# Mutating a minibinder against a Reichenbachiella lipocalin-like protein

The target is a lipocalin-like domain-containing protein from Reichenbachiella.

Target sequence: MKNLSPILFVLMALTACTTDQKEKTQATDRKAEQDLVGKWTNLSLLVTMKRLEESDSVLQAKEGEWERVLKIKPIETTFLKDSTFASEYYTLEGQKMNTTYGKWWVEKDSLVMLTESGETRYDFELTGNRVRFRATLDWDGDGLADDYYDGVQVRMD

Starting minibinder: MEFFEASDLPPEIFEAIREMRKKGEKLVELKLPNGETAAIVREGDTFYVWILQPMSVRKYRVKVQ

Backbone model:
């Protein structure tokens, strides 16, 4: 009897199927990363937060309203090919407030951003020179991930 | 609502505001214990605070007498 055992054949078949799906998913993630590389700035923001009081708290800056609502310039975020990012913050007068650094990648259609404060994951949709990021976050640090983020950015470069 | 409630701010922010008043500083940044960064801008007796997040901010207003 020279046949492979049924158990060995099944394991080899499962490994081949798993490898094929993983390669397809990784190629899609790498394409999305290539599309995100570059410099972006905010157009709009909507954050809906659950509060202890009667109604949800909403922070909304529609397109054209960013500076009036947030009292700072739109954030400038650069995603680099080396999996690092930088976000630059300026006062309305143009004075640099901070540059925040971290790492980024795409995993199963989600943007992952990692800083000293932790990991944040966003669903994103690219359309032309615009990207929409959406996430459910624990934005106020109370252990409940019931805050909703929805932001649109436009390519600067 | 434009601003989050100042009572949610960590004590390090209030310490920084006291130092800004003493030194006459108008813009300060500091790292918080949780790894987030805060930026504080003074306009008269009012201090505007942003907690910086990769693609967003939380903003607060602290008025001192």
């Amino acid at each position: 009897m020279k046949n492979l055992s049924p158990i060995l054949f099944v394991l080899m078949a499962l490994t081949a199927c798993t490898t094929d799906q993983k390669e397809k998913t990784q190629a899609t993630d790498r394409k999305a990363e290539q599309d995100l590389v570059g410099k972006w700035t905010n157009l709009s923001l909507l954050v809906t937060m659950k509060r202890l009081e009667e109604s949800d708290s909403v922070l909304q800056a529609k397109e054209g309203e960013w500076e009036r609502v947030l009292k700072i310039k739109p954030i400038e975020t650069t995603f680099l090919k080396d999996s690092t990012f930088a976000s630059e913050y300026y006062t309305l007068e143009g004075q640099k407030m901070n540059t925040t650094y971290g790492k980024w990648w795409v995993e199963k259609d989600s943007l992952v951003m990692l800083t000293e404060s932790g990991e944040t994951r966003y669903d994103f949709e690219l359309t032309g020179n615009r990207v929409r990021f959406r996430a459910t976050l624990d934005w106020d640090g109370d252990g409940l991930a019931d805050d909703y983020y929805d932001g649109v950015q436009v390519r600067m470069d | 609502m434009e601003f989050f409630e100042a009572s949610d701010l960590p004590p390090e922010i209030f310490e920084a505001i006291r130092e800004m008043r003493k030194k006459g500083e108008k813009l300060v940044e500091l790292k918080l214990p949780n790894g987030e960064t805060a930026a504080i801008v003074r306009e008269g007796d009012t201090f505007y605070v942003w907690i910086l997040q990769p693609m967003s901010v939380r903003k607060y207003r602290v008025k001192v007498q």

All structures and binding outcomes described here come from computation, and none has been measured.

## 1. S56W

S56W is predicted to be tolerated. In the starting design, binder Ser56 lies on a strand against the target's Tyr149. Tryptophan keeps that contact, reaches Leu137 and Trp139, and hydrogen-bonds to Tyr122. However, the binder's Gln53 and Met55 lose hydrogen bonds to the target's Trp139 and Tyr149, which may cancel the gain. The starting design remains the current lead.

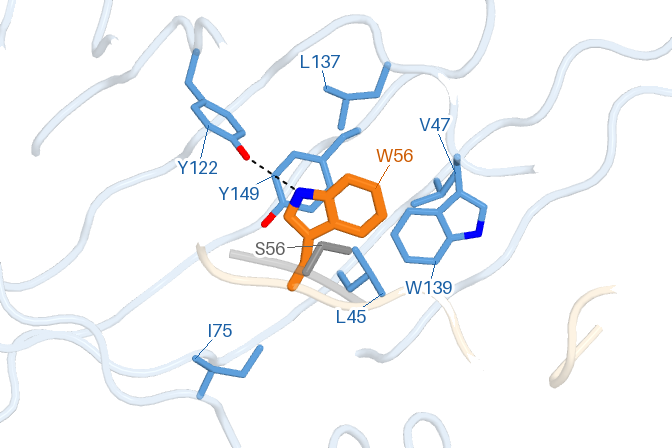
S56W near target Tyr122, Leu137, Trp139 and Tyr149, with the old side chain gray, the new one orange and target residues blue. Dashes in these pictures mark polar contacts in a single prediction; a bond that most other predictions lack is treated as absent in the text.

## 2. P54E

With P54E, predicted binding is much weaker, and the mutation is dropped. Binder Pro54 sits in a loop against the target's Phe85 and Met113. Glutamate hydrogen-bonds to target Thr120 and makes backbone hydrogen bonds with Ser87 and Tyr89, but loses Phe85. These bonds probably cannot repay the cost of stripping water from a charged group in largely nonpolar surroundings.

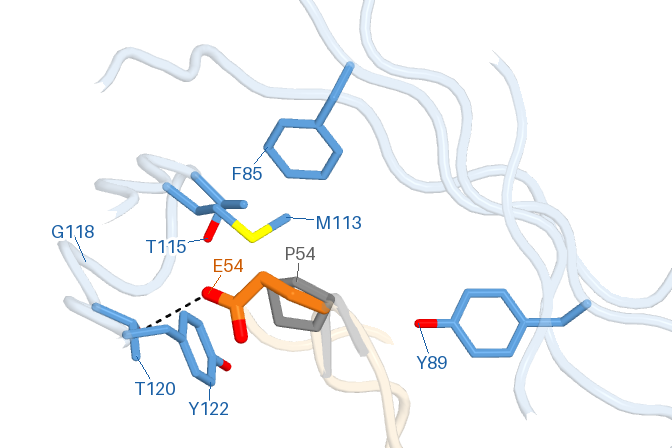
P54E with target Phe85, Tyr89, Met113 and Thr120.

## 3. D8E

D8E leaves predicted binding essentially unchanged. Neither aspartate nor glutamate makes a lasting contact with the target from this binder loop, so a slightly longer acid has little to act on. Asp8 stays.

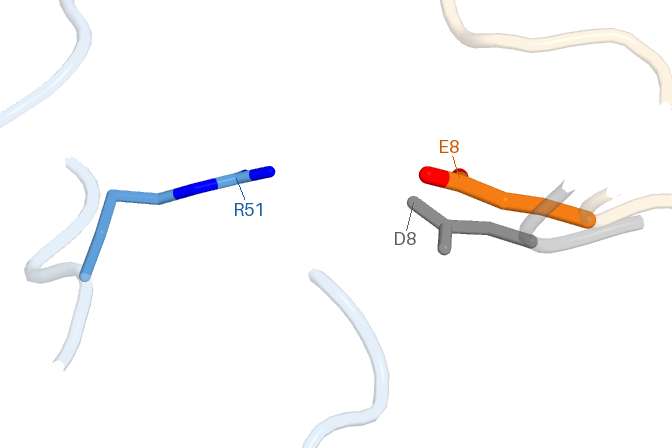
D8E with target Arg51.

## 4. M55F

The M55F variant is predicted to bind more tightly and becomes the current lead. From its loop, binder Met55 touches the target's Met113, Tyr122 and Phe133 and makes a backbone hydrogen bond to Tyr149. Phenylalanine preserves these, extends to Thr77, Phe79, Leu111 and Gln153, and adds a backbone hydrogen bond to Asn42. A flat, rigid ring seems to suit this aromatic-rich pocket better than a flexible chain.

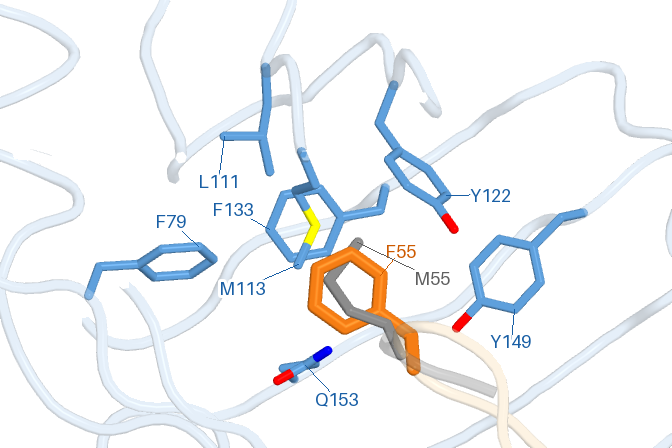
M55F among target Phe79, Leu111, Met113, Tyr122 and Phe133.

## 5. K59L

K59L is predicted to be advantageous, and the current lead now carries M55F+K59L. Binder Lys59, on a strand, hydrogen-bonds to the backbone of target Val69 and rests against Leu70 and Lys71. Leucine gives up the bond but keeps both neighbors, while the binder's Phe3 and Tyr48 also come to touch Lys71. Plausibly, leucine supplies the useful nonpolar contact without placing a positive charge beside the target's lysine.

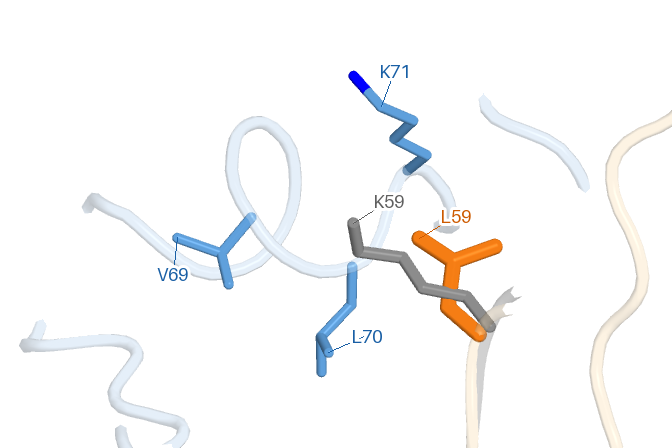
K59L beside target Val69, Leu70 and Lys71.

## 6. Q53L

Q53L makes no appreciable difference to predicted binding. Binder Gln53, a strand residue, both touches and hydrogen-bonds to the target's Trp139. Leucine loses that bond but retains the contact, along with a backbone hydrogen bond to target Tyr89. The amide therefore appears dispensable, although the current lead keeps Gln53.

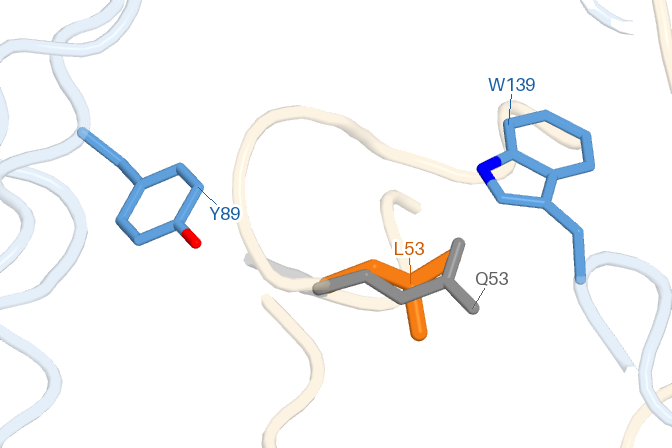
Q53L with target Tyr89 and Trp139.

## 7. W50P

W50P is predicted to be damaging and is discarded. Binder Trp50 projects from a strand, hydrogen-bonds to the backbone of target Leu70, and lies against Lys71, Ile72 and Met97. Proline only grazes Ile72 and Met97. It is also a poor strand residue, so the penalty could reflect backbone strain as well as the missing indole ring.

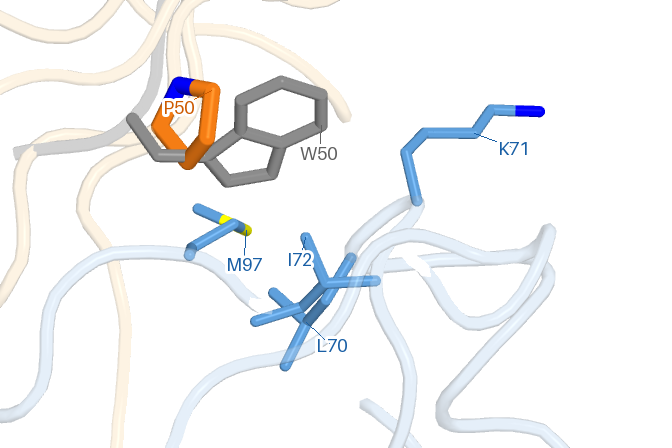
W50P with target Leu70, Lys71, Ile72 and Met97.

## 8. W50T

By the model, W50T is far less likely to bind, so Trp50 stays. Threonine is comfortable in strands, yet it merely brushes target Ile72 and loses the bond to Leu70. The binder's Met1 also loses its backbone pairing with target Val58. This points to the absent tryptophan side chain, more than strand preference, as the problem.

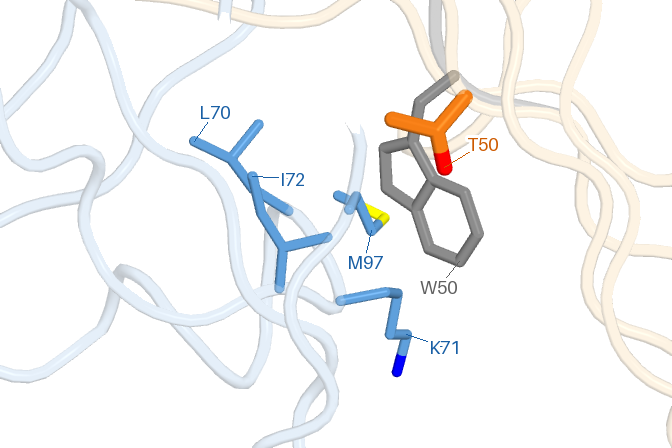
W50T with target Leu70, Lys71, Ile72 and Met97.

## 9. K63E

The charge reversal K63E is predicted to be tolerated. Position 63 lies on a binder strand where neither side chain engages the target consistently, and no other contact changes. Its charge seems unimportant for recognition, and Lys63 is retained.

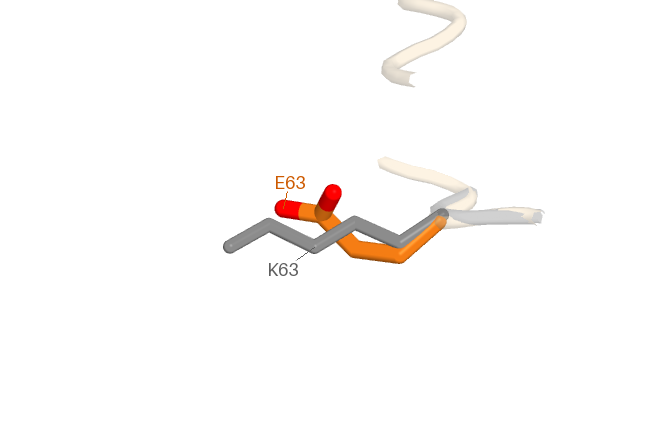
K63E, with no target residue near enough to be drawn.

## 10. R58V

The R58V variant is predicted to bind much more weakly and is set aside. Binder Arg58 reaches from its strand to lie against target Trp139 and hydrogen-bond to that residue's backbone. Valine still touches Trp139, but its side chain cannot donate a hydrogen bond. Binder Met1 also loses the target's Met49, Val58 and Leu59. Arginine's reach and polar tip probably help secure this part of the interface.

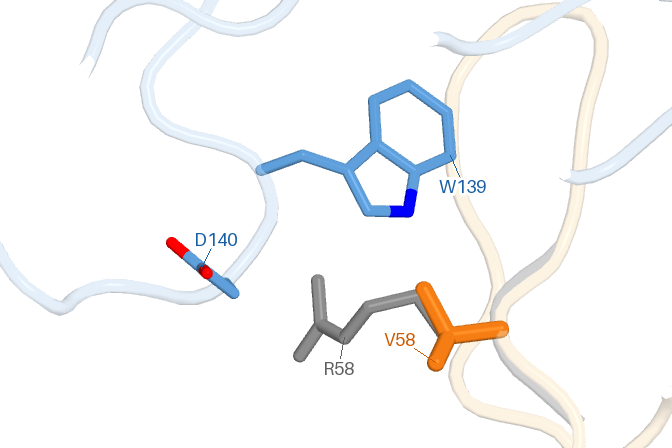
R58V beside target Trp139 and Asp140.

## 11. W50L

Predicted binding is far weaker with W50L, which is not carried forward. Leucine contacts target Ile72, but it does not reproduce tryptophan's contacts with Lys71 and Met97 or the bond to Leu70. Binder Met1 again loses its pairing with target Val58. Hydrophobicity alone appears insufficient at this position.

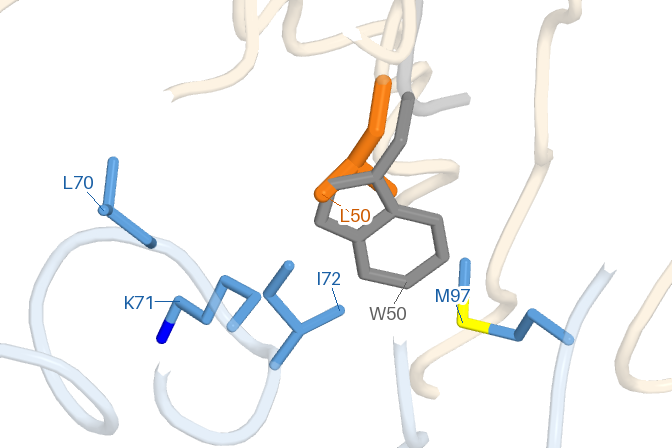
W50L with target Leu70, Lys71, Ile72 and Met97.

## 12. W50S

W50S is less likely to bind, by the model, and the current lead is unchanged. Serine scarcely reaches target Ile72, and its hydroxyl does not replace the indole's bond to Leu70. As with the other replacements for Trp50, binder Glu29 gains contacts with target Met97 and Asn98 without rescuing the variant. The contacts do not clearly explain why serine and proline cost less than threonine and leucine.

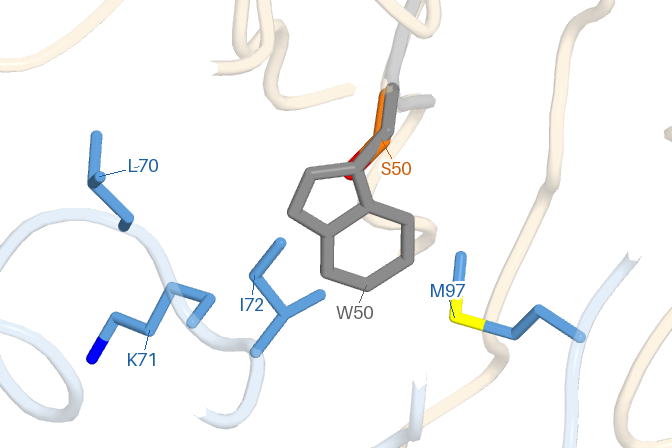
W50S with target Leu70, Lys71, Ile72 and Met97.

## 13. N34S

N34S is neutral for predicted binding and is not adopted. Asparagine and serine in this binder loop both make only glancing contact with the target's Glu116 and Ser117. Exchanging small polar residues at the rim apparently matters little.

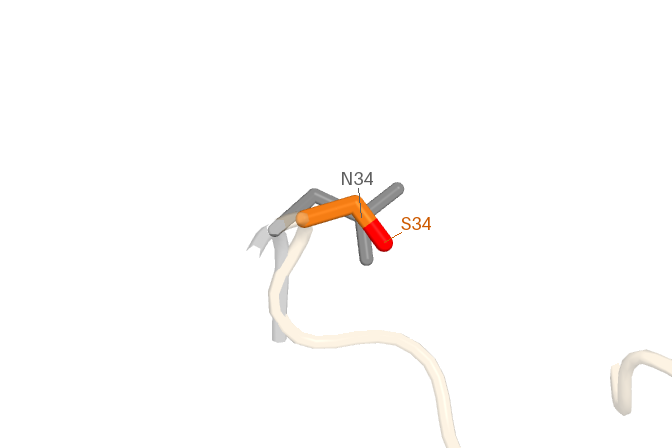
N34S, with no target residue within drawing range.

## 14. S56Y

With S56Y, predicted binding stays about level. In the current lead, binder Ser56 touches target Trp139. Tyrosine adds Leu45 and Tyr149, while the binder's Gln53 loses its packing against Trp139 and Pro54 loses a backbone hydrogen bond to target Tyr122. As with tryptophan, the ring seems to trade contacts with its binder neighbors for no net benefit. Ser56 stays.

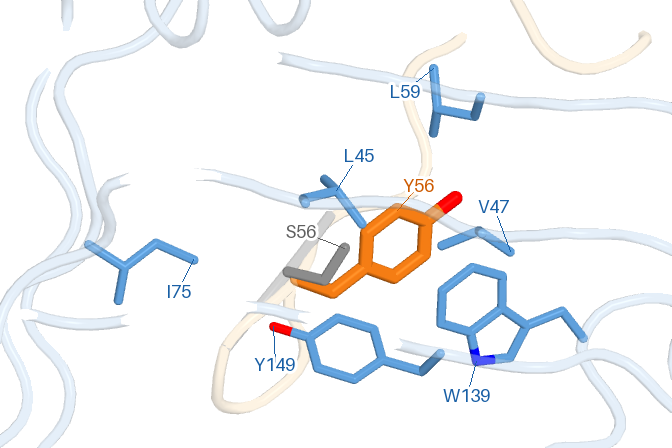
S56Y near target Leu45, Trp139 and Tyr149.

## 15. K31L

K31L is predicted to be tolerated. Binder Lys31, on a strand, forms a salt bridge with target Glu116, which leucine only skims. The ion pair may be worth little because water competes for both charges. With nothing gained, the current lead keeps Lys31.

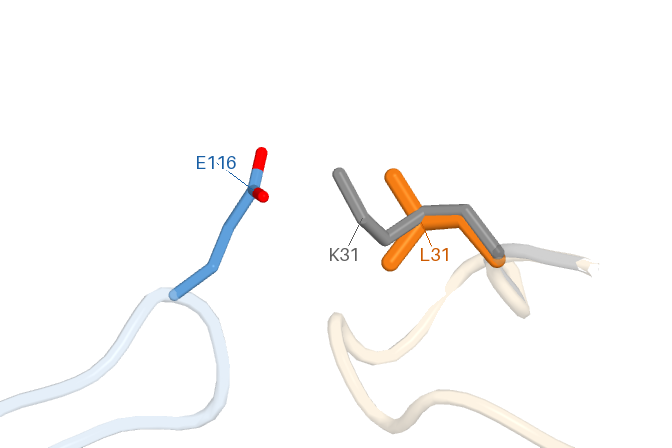
K31L beside target Glu116.

## 16. V57A

The V57A variant is predicted to bind about as tightly as the current lead and does not replace it. Binder Val57 nestles from its strand against the target's Leu70, Ile72 and Tyr89, whereas alanine makes only faint contact with Leu59, Leu70 and Trp139. Losing such nonpolar packing would ordinarily carry a cost, and the contacts do not explain its absence here.

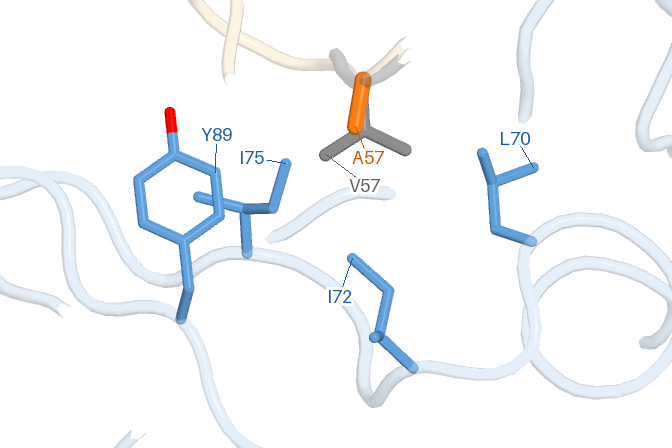
V57A with target Leu70, Ile72, Ile75 and Tyr89.

## 17. P54L

P54L has little effect on predicted binding, and Pro54 is retained. In the current lead, this binder proline touches target Met113 and makes a backbone hydrogen bond to Tyr122. Leucine loses the bond but fits against Phe85, Met113 and Tyr122. Considered alongside P54E, this suggests that nonpolar character matters more here than proline's rigidity.

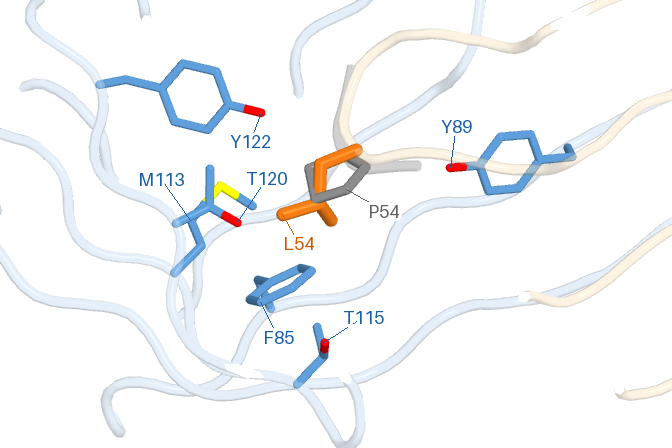
P54L among target Phe85, Met113 and Tyr122.

## 18. F55H

F55H is predicted to be tolerated, but does not displace the current lead. Histidine keeps the binder's backbone hydrogen bonds to target Asn42 and Tyr149, as well as contact with Met113, Tyr122 and Phe133. It loses Thr77, Phe79 and Leu111 but hydrogen-bonds to Gln153. The pocket appears to welcome a flat ring, with a polar bond perhaps making up for reduced packing.

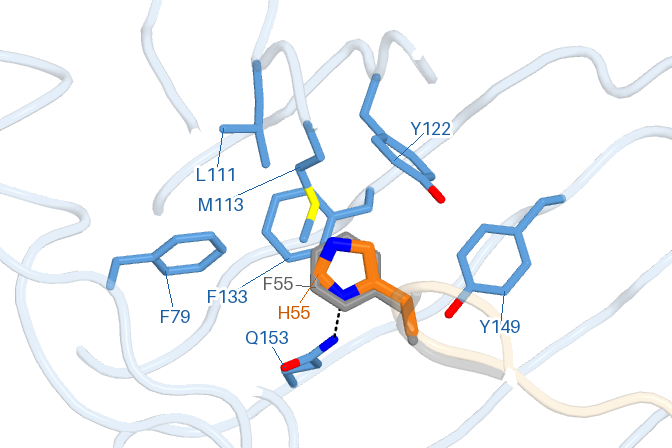
F55H among target Met113, Tyr122, Phe133, Tyr149 and Gln153.

## The resulting design

The best design overall carries M55F+K59L. Its predicted binding is much stronger than that of the starting minibinder, and its interface is modelled with confidence.

Final sequence: MEFFEASDLPPEIFEAIREMRKKGEKLVELKLPNGETAAIVREGDTFYVWILQPFSVRLYRVKVQ

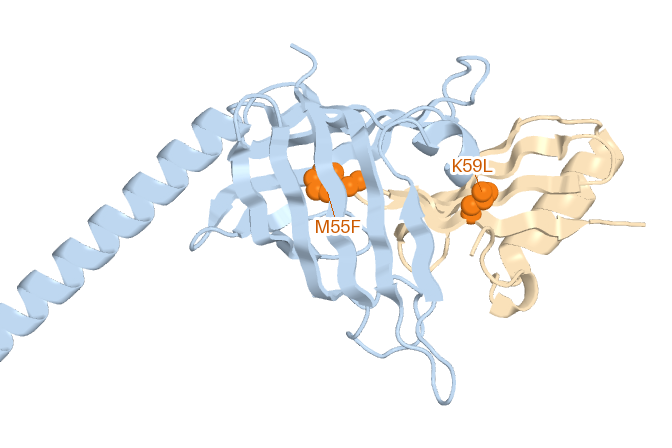
The whole final complex, with the target pale blue, the binder pale orange and the side chains that differ from the start as orange spheres.

## What the target wants from a binder

The predictions favor an interface built on binder positions 50 to 59. Position 50 calls for tryptophan, which spans the target's Lys71, Ile72 and Met97 while bonding to the Leu70 backbone. Position 58 favors arginine against target Trp139. Position 55 is best served by a ring, phenylalanine or histidine, in the pocket around target Met113, Tyr122 and Phe133. Nonpolar residues suit its neighbor at 54, where proline and leucine are comparable, and position 59, where leucine is preferred to lysine beside target Leu70 and Lys71.

The models argue against a smaller residue at binder position 50, an acid at 54, and valine in place of Arg58. They are indifferent to the mutations tried at 8, 31, 34, 53, 56, 57 and 63, even where these add aromatic contacts or remove a salt bridge.